# Designing a nanobody against Alphabaculovirus PTP-2

The target is PTP-2 from Alphabaculovirus: MDNSSDSNNNFLRLSNGNLVNVTQILNNLYLGGIIYNWDDFKVFVQDKNINAIVSIWDDSMINVTNLGLLPEDYLYVYIHDNQSANIMQYFDLLYNFIKRKMDEGKNVYVHCHAGISRSATIVVYFIMKYCEISLSEAYQLVLDKREIRPNQSFLLQLHMAESQMEF

The starting nanobody, numbered sequentially along its chain: EVQLVESGGGVVQPGRSLRLSCAASGFTISDYSMHWVRQAPGKGLEWIGNIDTGGSTYYNPSLKSLVTISRDDSTNTLYLQMNSLRAEDTAIYYCARLDSGSPGQVPKVYWGKGTLVTVSS

The predicted pose of the binder on its target:
């Protein structure tokens, strides 16, 4: 197994030459972890014309006005990445926000700390519902672009959400 | 062939306790994350909790004080202990095996048939 392919799948090269833990999943949708270097975050927002951000994690809100975004273009959900967390309760809230911003022609960045569990779960759910495809297909679509590993209860919660859908 | 068969459901009075069993065959139960899920009449599925391969348990916070998950590796059986049952605990209870897979593989779930618990005086 070549470890370099896993590295490359999880990182995006910015116009300043630096790498950020971000993957483009759909034309208007990006998935990743927090960008700690603020200058790189600004370059990412500029390079990819990011107009809406979702934070889903157990750290503080991001000051999106310092990135040139309006407060209405930011959604923050506080949730731990542990097996006891009920992430499913946020699926429709987050879906509706992401879909609305994409319908407005905006590019959306969905992140948590590492971009492998909390935000990955939400993006898989979004793709499943938005594209009207099975969980297996939505998960594979994301896996083809980025290595993800939602925690075990989040995986079960995705399966539970699928069982309630009608396609 | 993977099979999960729940049992122990039935009618119980409010305030009583009940232990559900999930007999697993075709695999070793301790090799997988095993979950309990329930569905109340007219409601969606609700995750109860799980026991992972290392034996650690995790619970839906809204149910944590009411339930305990355990397994018996010698009988290949998963258990759900429910205490202080209330009318709103009336539901079909399912066990499930989660195959989280190797890195880069799509997860898969196997569901049991379900067992009905009715909490009624």
């Amino acid at each position: 197994m070549d470890n370099s392919s896993d590295s490359n799948n999880n990182f995006l090269r910015l116009s300043n030459g630096n790498l950020v833990n971000v993957t483009q999943i759909l034309n208007n949708l990006y998935l990743g972890g927090i960008i700690y270097n603020w200058d790189d975050f600004k370059v990412f927002v500029q390079d990819k014309n990011i107009n809406a951000i979702v934070s889903i994690w157990d750290d503080s809100m991001i000051n999106v006005t310092n990135l040139g975004l309006l407060p209405e273009d930011y959604l923050y959900v506080y949730i731990h990445d542990n097996q006891s967390a009920n992430i499913m309760q946020y699926f429709d809230l987050l879906y509706n926000f992401i879909k609305r911003k994409m319908d407005e022609g905006k590019n959306v960045y969905v992140h948590c700390h590492a971009g492998i569990s909390r935000s990955a779960t939400i993006v898989v759910y979004f793709i499943m519902k938005y594209c009207e495809i099975s969980l297996s297909e939505a998960y594979q679509l994301v896996l083809d672009k980025r290595e993800i590993r939602p925690n075990q209860s989040f995986l079960l919660q995705l399966h539970m959400a699928e069982s309630q859908m009608e396609f | 062939e993977v099979q999960l068969v729940e049992s122990g459901g039935g009618v119980v009075q409010p305030g009583r306790s009940l232990r559900l069993s999930c007999a697993a065959s075709g695999f070793t139960i301790s090799d997988y994350s095993m979950h309990w899920v329930r569905q109340a009449p007219g409601k969606g599925l609700e995750w109860i909790g799980n026991i992972d391969t290392g034996g650690s348990t995790y619970y839906n916070p809204s149910l944590k004080s009411l339930v305990t998950i355990s397994r018996d590796d010698s009988t290949n059986t998963l258990y759900l202990q429910m205490n202080s049952l209330r009318a709103e605990d009336t539901a079909i209870y399912y066990c499930a095996r989660l195959d989280s897979g190797s890195p880069g593989q799509v997860p898969k779930v196997y569901w049991g048939k379900g067992t009905l618990v009715t909490v009624s005086s």

All structures and binding effects described here are computed predictions, and none has been measured.

1. The first step changes the nanobody's Asn50 to Thr in CDR2 and Pro107 to Leu in CDR3. Computed binding goes down, so the starting design remains the running best. Asn50 hydrogen-bonds to target Gln83, and Pro107 rests against target Tyr139 and Leu155. The variant cannot be placed reliably on the target. Threonine may be too short for the hydrogen bond, or the loop may need proline's rigidity, but the two effects cannot be separated.

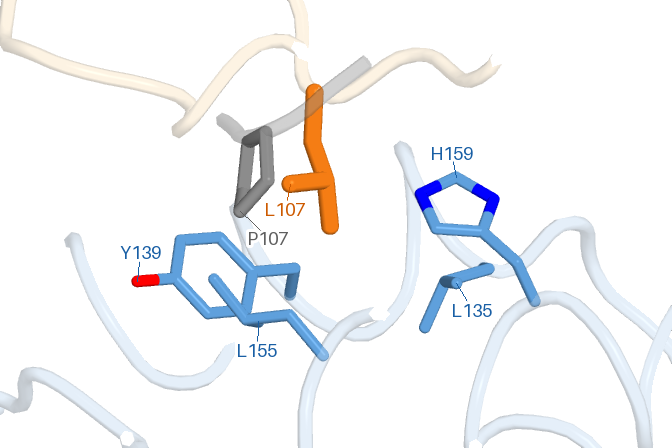
Pro107 to Leu, with the old side chain in gray, the new one in orange, and target Leu135, Tyr139, Leu155 and His159 in blue. Only one of the repeated predictions is pictured each time, with dashes for its possible hydrogen bonds; the description keeps to bonds found in a majority of the models.

2. Tyr59 to Phe in CDR2, together with Lys108 to Glu in CDR3, leaves computed binding about level, and neither is kept. Residue 59 hydrogen-bonds to target Ser84 through its backbone, so the bond survives removal of the ring's hydroxyl. Residue 108 only grazes target His159 with either charge, which may be why the reversal is tolerated.

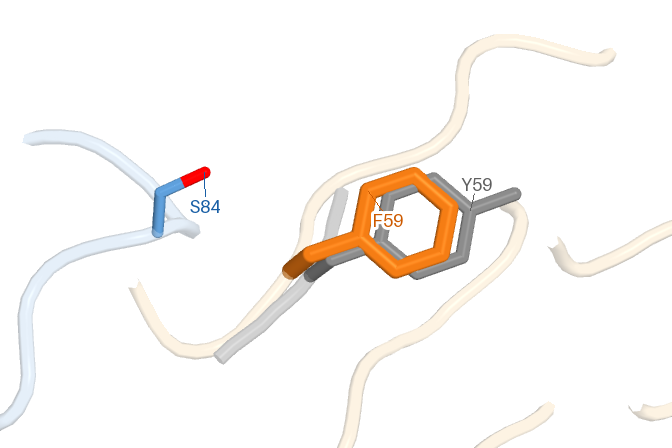
Tyr59 to Phe, shown with target Ser84.

3. Next, Ser33 to Leu in CDR1 is paired with Lys108 to Glu. The calculation disfavors the pair, and it is dropped. Ser33 makes a hydrogen bond to target Gln152 that leucine's larger, nonpolar side chain cannot form. The variant has no trustworthy pose to inspect, but since Glu108 is tolerated in step 2, Leu33 is the likelier cause.

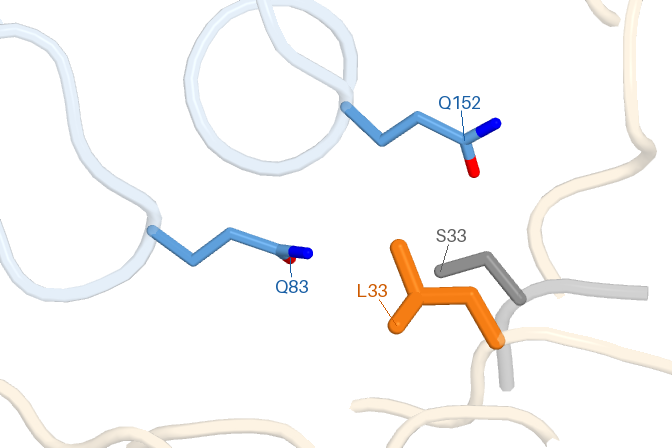
Ser33 to Leu, near target Gln83 and Gln152.

4. Two CDR3 side chains are trimmed, Ser100 to Ala and Val109 to Ala. Computed binding is essentially unchanged, and the starting design stays. Ser100 only brushes target Gln152 and Leu155, and alanine still brushes Gln152. At position 109, alanine sits against target His159 as valine does, so that contact does not seem to need valine's extra methyl groups.

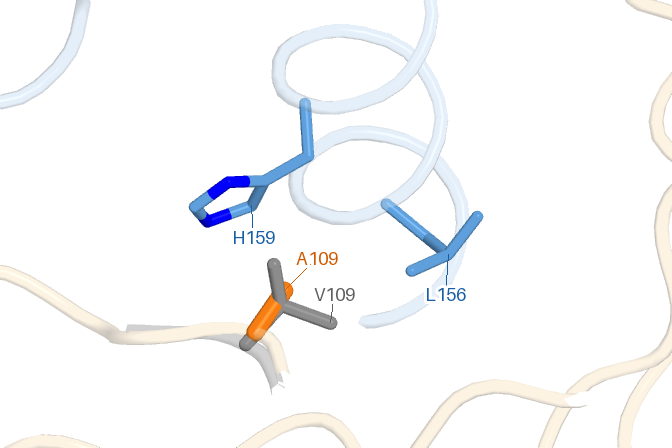
Val109 to Ala, beside target Leu156 and His159.

5. With Ser33 to Asp in CDR1 and Gln105 to Tyr in CDR3, computed binding falls, and both are discarded. Aspartate puts a charge where a neutral hydroxyl bonds to target Gln152. Tyrosine adds a bulky ring where glutamine lightly touches target Tyr139 and Leu143. Either could disturb the fit, and the modelled complex is too uncertain to say which.

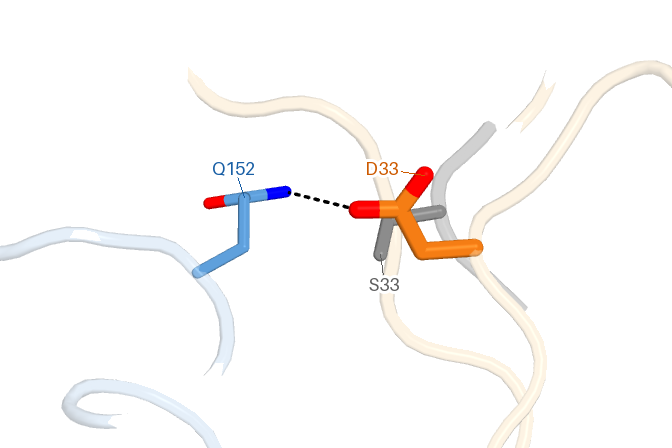
Ser33 to Asp, shown with target Gln152.

6. Gly101 to Asn joins Val109 to Ala, both in CDR3. The calculation favors this design, which becomes the running best. Gly101 hardly reaches target Arg149, whereas asparagine lies against target Arg149 and Leu155 and hydrogen-bonds to the backbone of Pro150. Ala109 keeps its contact with target His159, and the nanobody's Leu98 gains one with target Leu156. Both the new polar contact and closer hydrophobic packing could contribute.

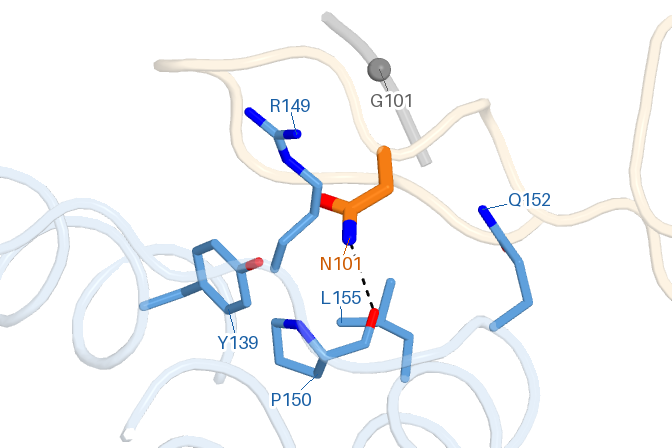
Gly101 to Asn, among target Tyr139, Arg149, Pro150, Gln152 and Leu155.

7. A single CDR2 substitution, Tyr58 to Leu, lowers computed binding and is not kept. Leucine still meets target Gln83, but its neighbors lose their hydrogen bonds, Asn50 to target Gln83 and Tyr59 to target Ser84. Framework Trp47 also parts from target Met160. New bonds from Asn101 to target Tyr139 and Arg149 do not compensate. The flat aromatic ring probably helps seat CDR2 against the target loop.

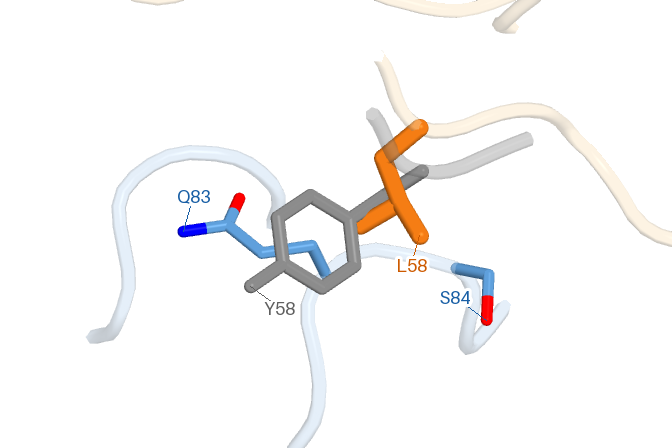
Tyr58 to Leu, beside target Gln83 and Ser84.

8. Ala109 to Val restores the original CDR3 residue. It is disfavored by the calculation, so alanine stays. Valine still contacts target His159, but the nanobody's Leu98 loses target Leu156, suggesting that the smaller residue lets CDR3 settle closer to the target helix. This isolates a benefit of Ala109. Because none shows in step 4, the benefit may depend on the rest of the loop.

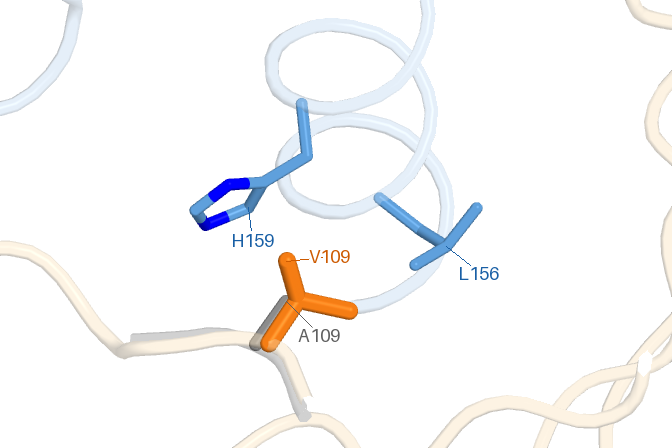
Ala109 to Val, with target Leu156 and His159.

9. Ser100 to Ala, now tried alone, makes no clear difference to computed binding, and serine is retained. Either residue only skims target Gln152, so this CDR3 hydroxyl appears to add little. Framework Trp47 loses its contact with target Gln83 at no evident cost.

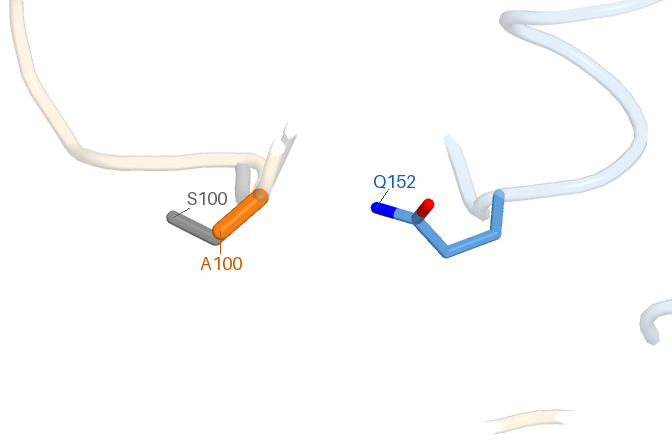
Ser100 to Ala, near target Gln152.

10. Changing Ser33 to Glu in CDR1 sends computed binding down, and the running best stands. In that design serine rests against target Gln152, and glutamate does the same. The nanobody's Leu45 and Asp99 gain backbone hydrogen bonds to target Gln164 and Gln152, respectively, but Asn50 loses its bond to target Gln83. The longer, charged side chain may be upsetting that nearby polar contact.

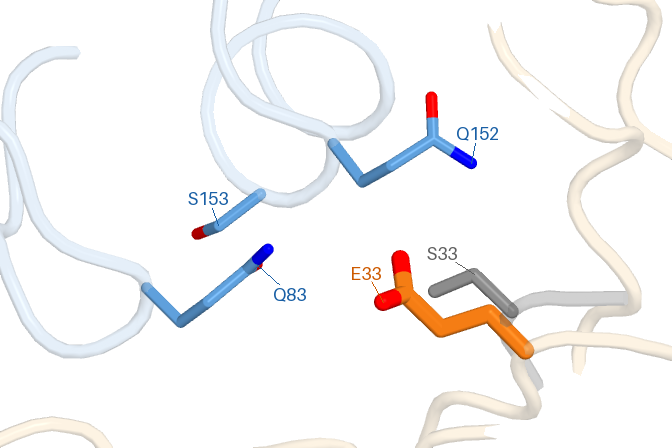
Ser33 to Glu, with target Gln83, Gln152 and Ser153.

11. This step combines Gly104 to Lys and Lys108 to Arg in CDR3. Computed binding goes up, and both enter the running best. Lys104 just reaches target Gln140 and Leu143, where glycine grazes only Leu143, and Arg108 remains at the fringe of target His159. Elsewhere, framework Leu45 gains a backbone hydrogen bond to target Gln164 and Val106 picks up target Leu135, while Leu98 loses target Leu156. The substituted residues' own contacts do not explain the gain, which may reflect a small shift in seating.

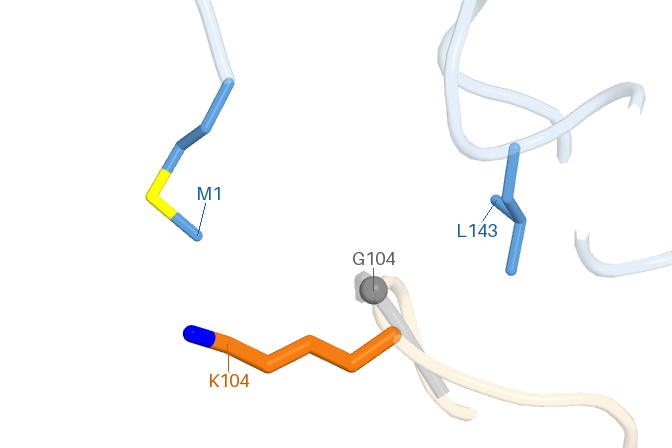
Gly104 to Lys, shown with target Met1 and Leu143.

12. Two CDR3 reversions, Asn101 to Gly and Arg108 to Lys, leave computed binding about where it is, and neither is adopted. Glycine gives up the contact with target Arg149 and the bond to Pro150, and the nanobody's Ser33 loses target Gln152. Residue 108 stays marginal to target His159. Asparagine's contacts thus seem worth less here than they look. The result also hints that Lys104 matters more than Arg108 in step 11, though neither is tested alone.

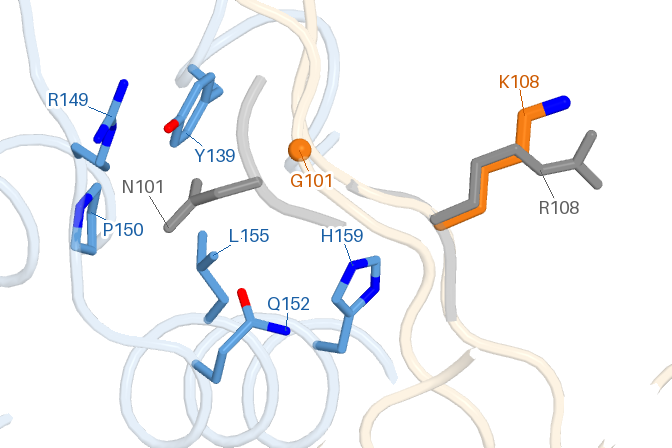
Asn101 to Gly and Arg108 to Lys, with target Tyr139, Arg149, Pro150, Gln152, Leu155 and His159.

13. Ala96 to Leu, at the base of CDR3, comes with Arg108 to His. Computed binding drops sharply, and the pair is rejected. Leucine presses against target Leu156, which alanine scarcely reaches, while His108 only grazes target His159. The nanobody's Trp47 and Leu98 also gain contact with Leu156. However, the hydrogen bonds from Leu45 to target Gln164 and Asn50 to target Gln83 disappear, as does Val106's contact with target Leu135. Added bulk at the center may pry the edges apart.

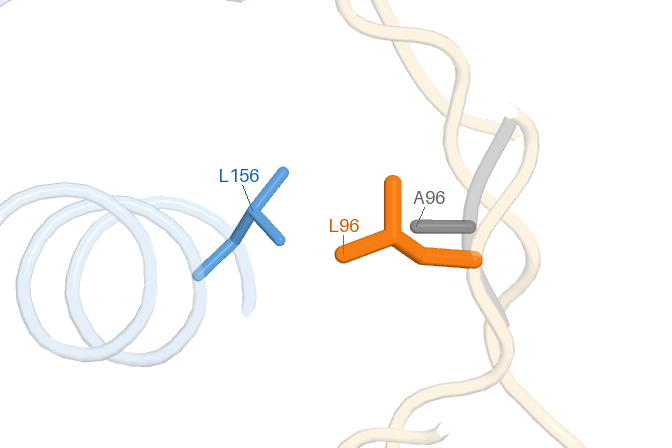
Ala96 to Leu, beside target Leu156.

14. The calculation is indifferent to Ser56 to Asn in CDR2, so the running best keeps serine. Neither side chain makes a lasting contact with the target, which probably explains why exchanging one small polar residue for another matters so little.

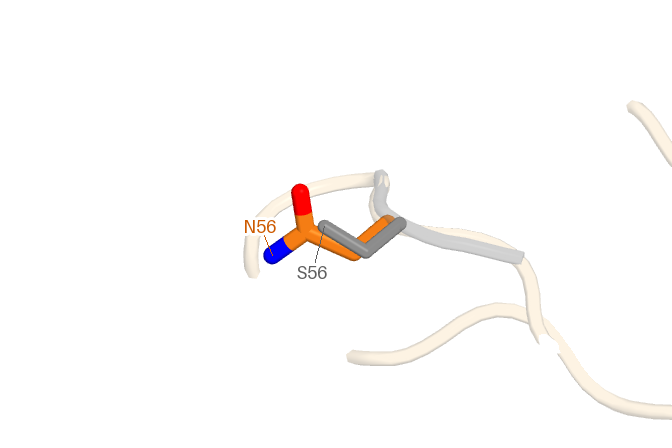
Ser56 to Asn, with no target residue close enough to draw.

15. Asp52 to Arg in CDR2 and Ala96 to Val in CDR3 are together disfavored by the calculation and set aside. Both turn a glancing touch into packing, Arg52 on target Gln83 and Val96 on target Leu156. The nanobody's Trp47 and Leu98 gain Leu156 too, and Asn101 bonds to target Gln152, but framework Trp111 loses Leu156. Crowding at position 96 would fit this step and step 13, although the charge reversal at 52 could also be responsible.

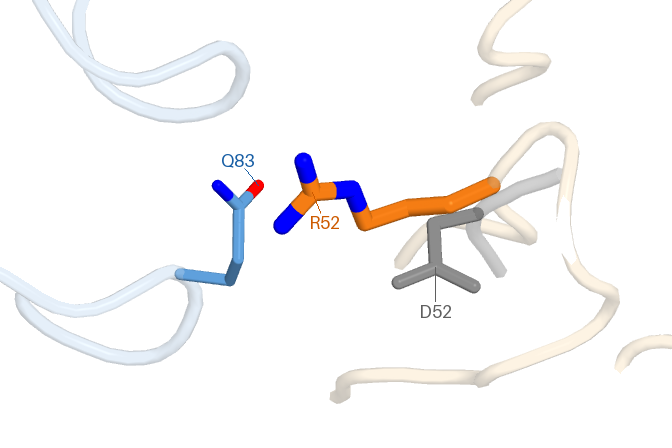
Asp52 to Arg, near target Gln83.

16. Ser33 to Thr in CDR1 is tried with Ala109 to His in CDR3. The calculation strongly disfavors them, and neither is carried forward. The small original residues fit against target Gln152 and His159, respectively, while the variant yields no dependable pose. Since even valine is disfavored at 109 in step 8, a histidine ring may well be too large, and threonine's extra methyl may add to the problem.

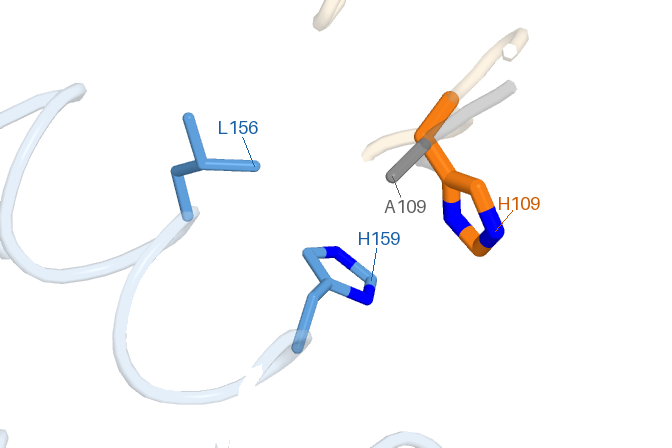
Ala109 to His, with target Leu156 and His159.

17. Asn101 to Asp in CDR3 raises computed binding and joins the running best. Aspartate is nearly the same shape as asparagine and still lies against target Arg149, but its negative charge now forms a salt bridge with that arginine. The hydrogen bond to the backbone of target Pro150 goes, as does Ser33's contact with target Gln152. The charge pairing most likely outweighs both losses.

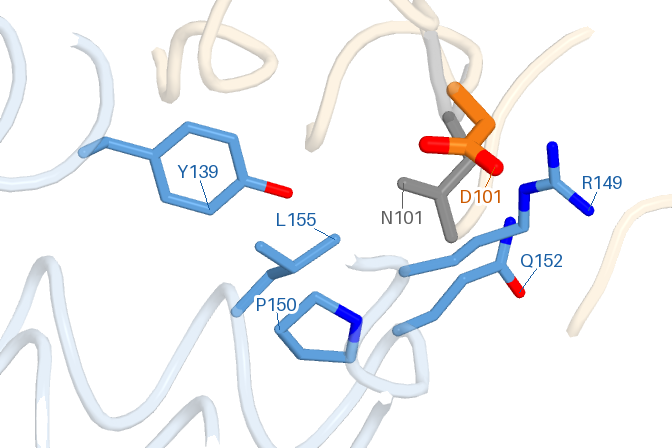
Asn101 to Asp, among target Tyr139, Arg149, Pro150, Gln152 and Leu155.

The best design overall carries Gly101 to Asp, Gly104 to Lys, Lys108 to Arg and Val109 to Ala. The calculation strongly favors it over the start and models its interface with confidence.

Its sequence is: EVQLVESGGGVVQPGRSLRLSCAASGFTISDYSMHWVRQAPGKGLEWIGNIDTGGSTYYNPSLKSLVTISRDDSTNTLYLQMNSLRAEDTAIYYCARLDSDSPKQVPRAYWGKGTLVTVSS

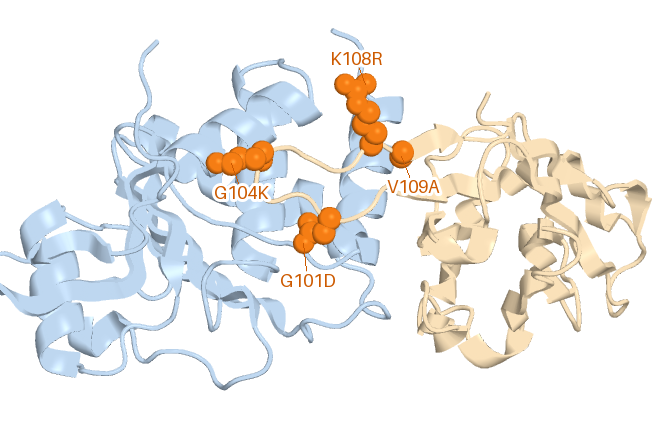
The final complex, with the target in pale blue, the nanobody in pale orange, and side chains that differ from the start as orange spheres.

Against PTP-2, the predictions favor a binder that covers the helix bearing target Leu155, Leu156, His159 and Met160 with a largely hydrophobic surface. Here that surface comes from His35, framework Val37, Leu45, Trp47 and Trp111, and CDR3 Leu98, Pro107 and Ala109. The nanobody's Val106 extends it to target Leu135, Ser136 and Tyr139.

Around this core, they favor aspartate at 101 opposite target Arg149, and an aromatic ring at 58, with the hydrogen bonds from Asn50 and the Tyr59 backbone to target Gln83 and Ser84 intact. Lys104 and Arg108 are favored as a pair, for unclear reasons, while positions 56, 59 and 100 tolerate conservative substitutions.

The predictions also favor keeping Ser33, Ala96 and Ala109 small. Every design that enlarges one of them is disfavored, although position 96 is never changed alone. Avoid adding bulk merely to gain contacts, especially where it costs the bond between Asn50 and target Gln83.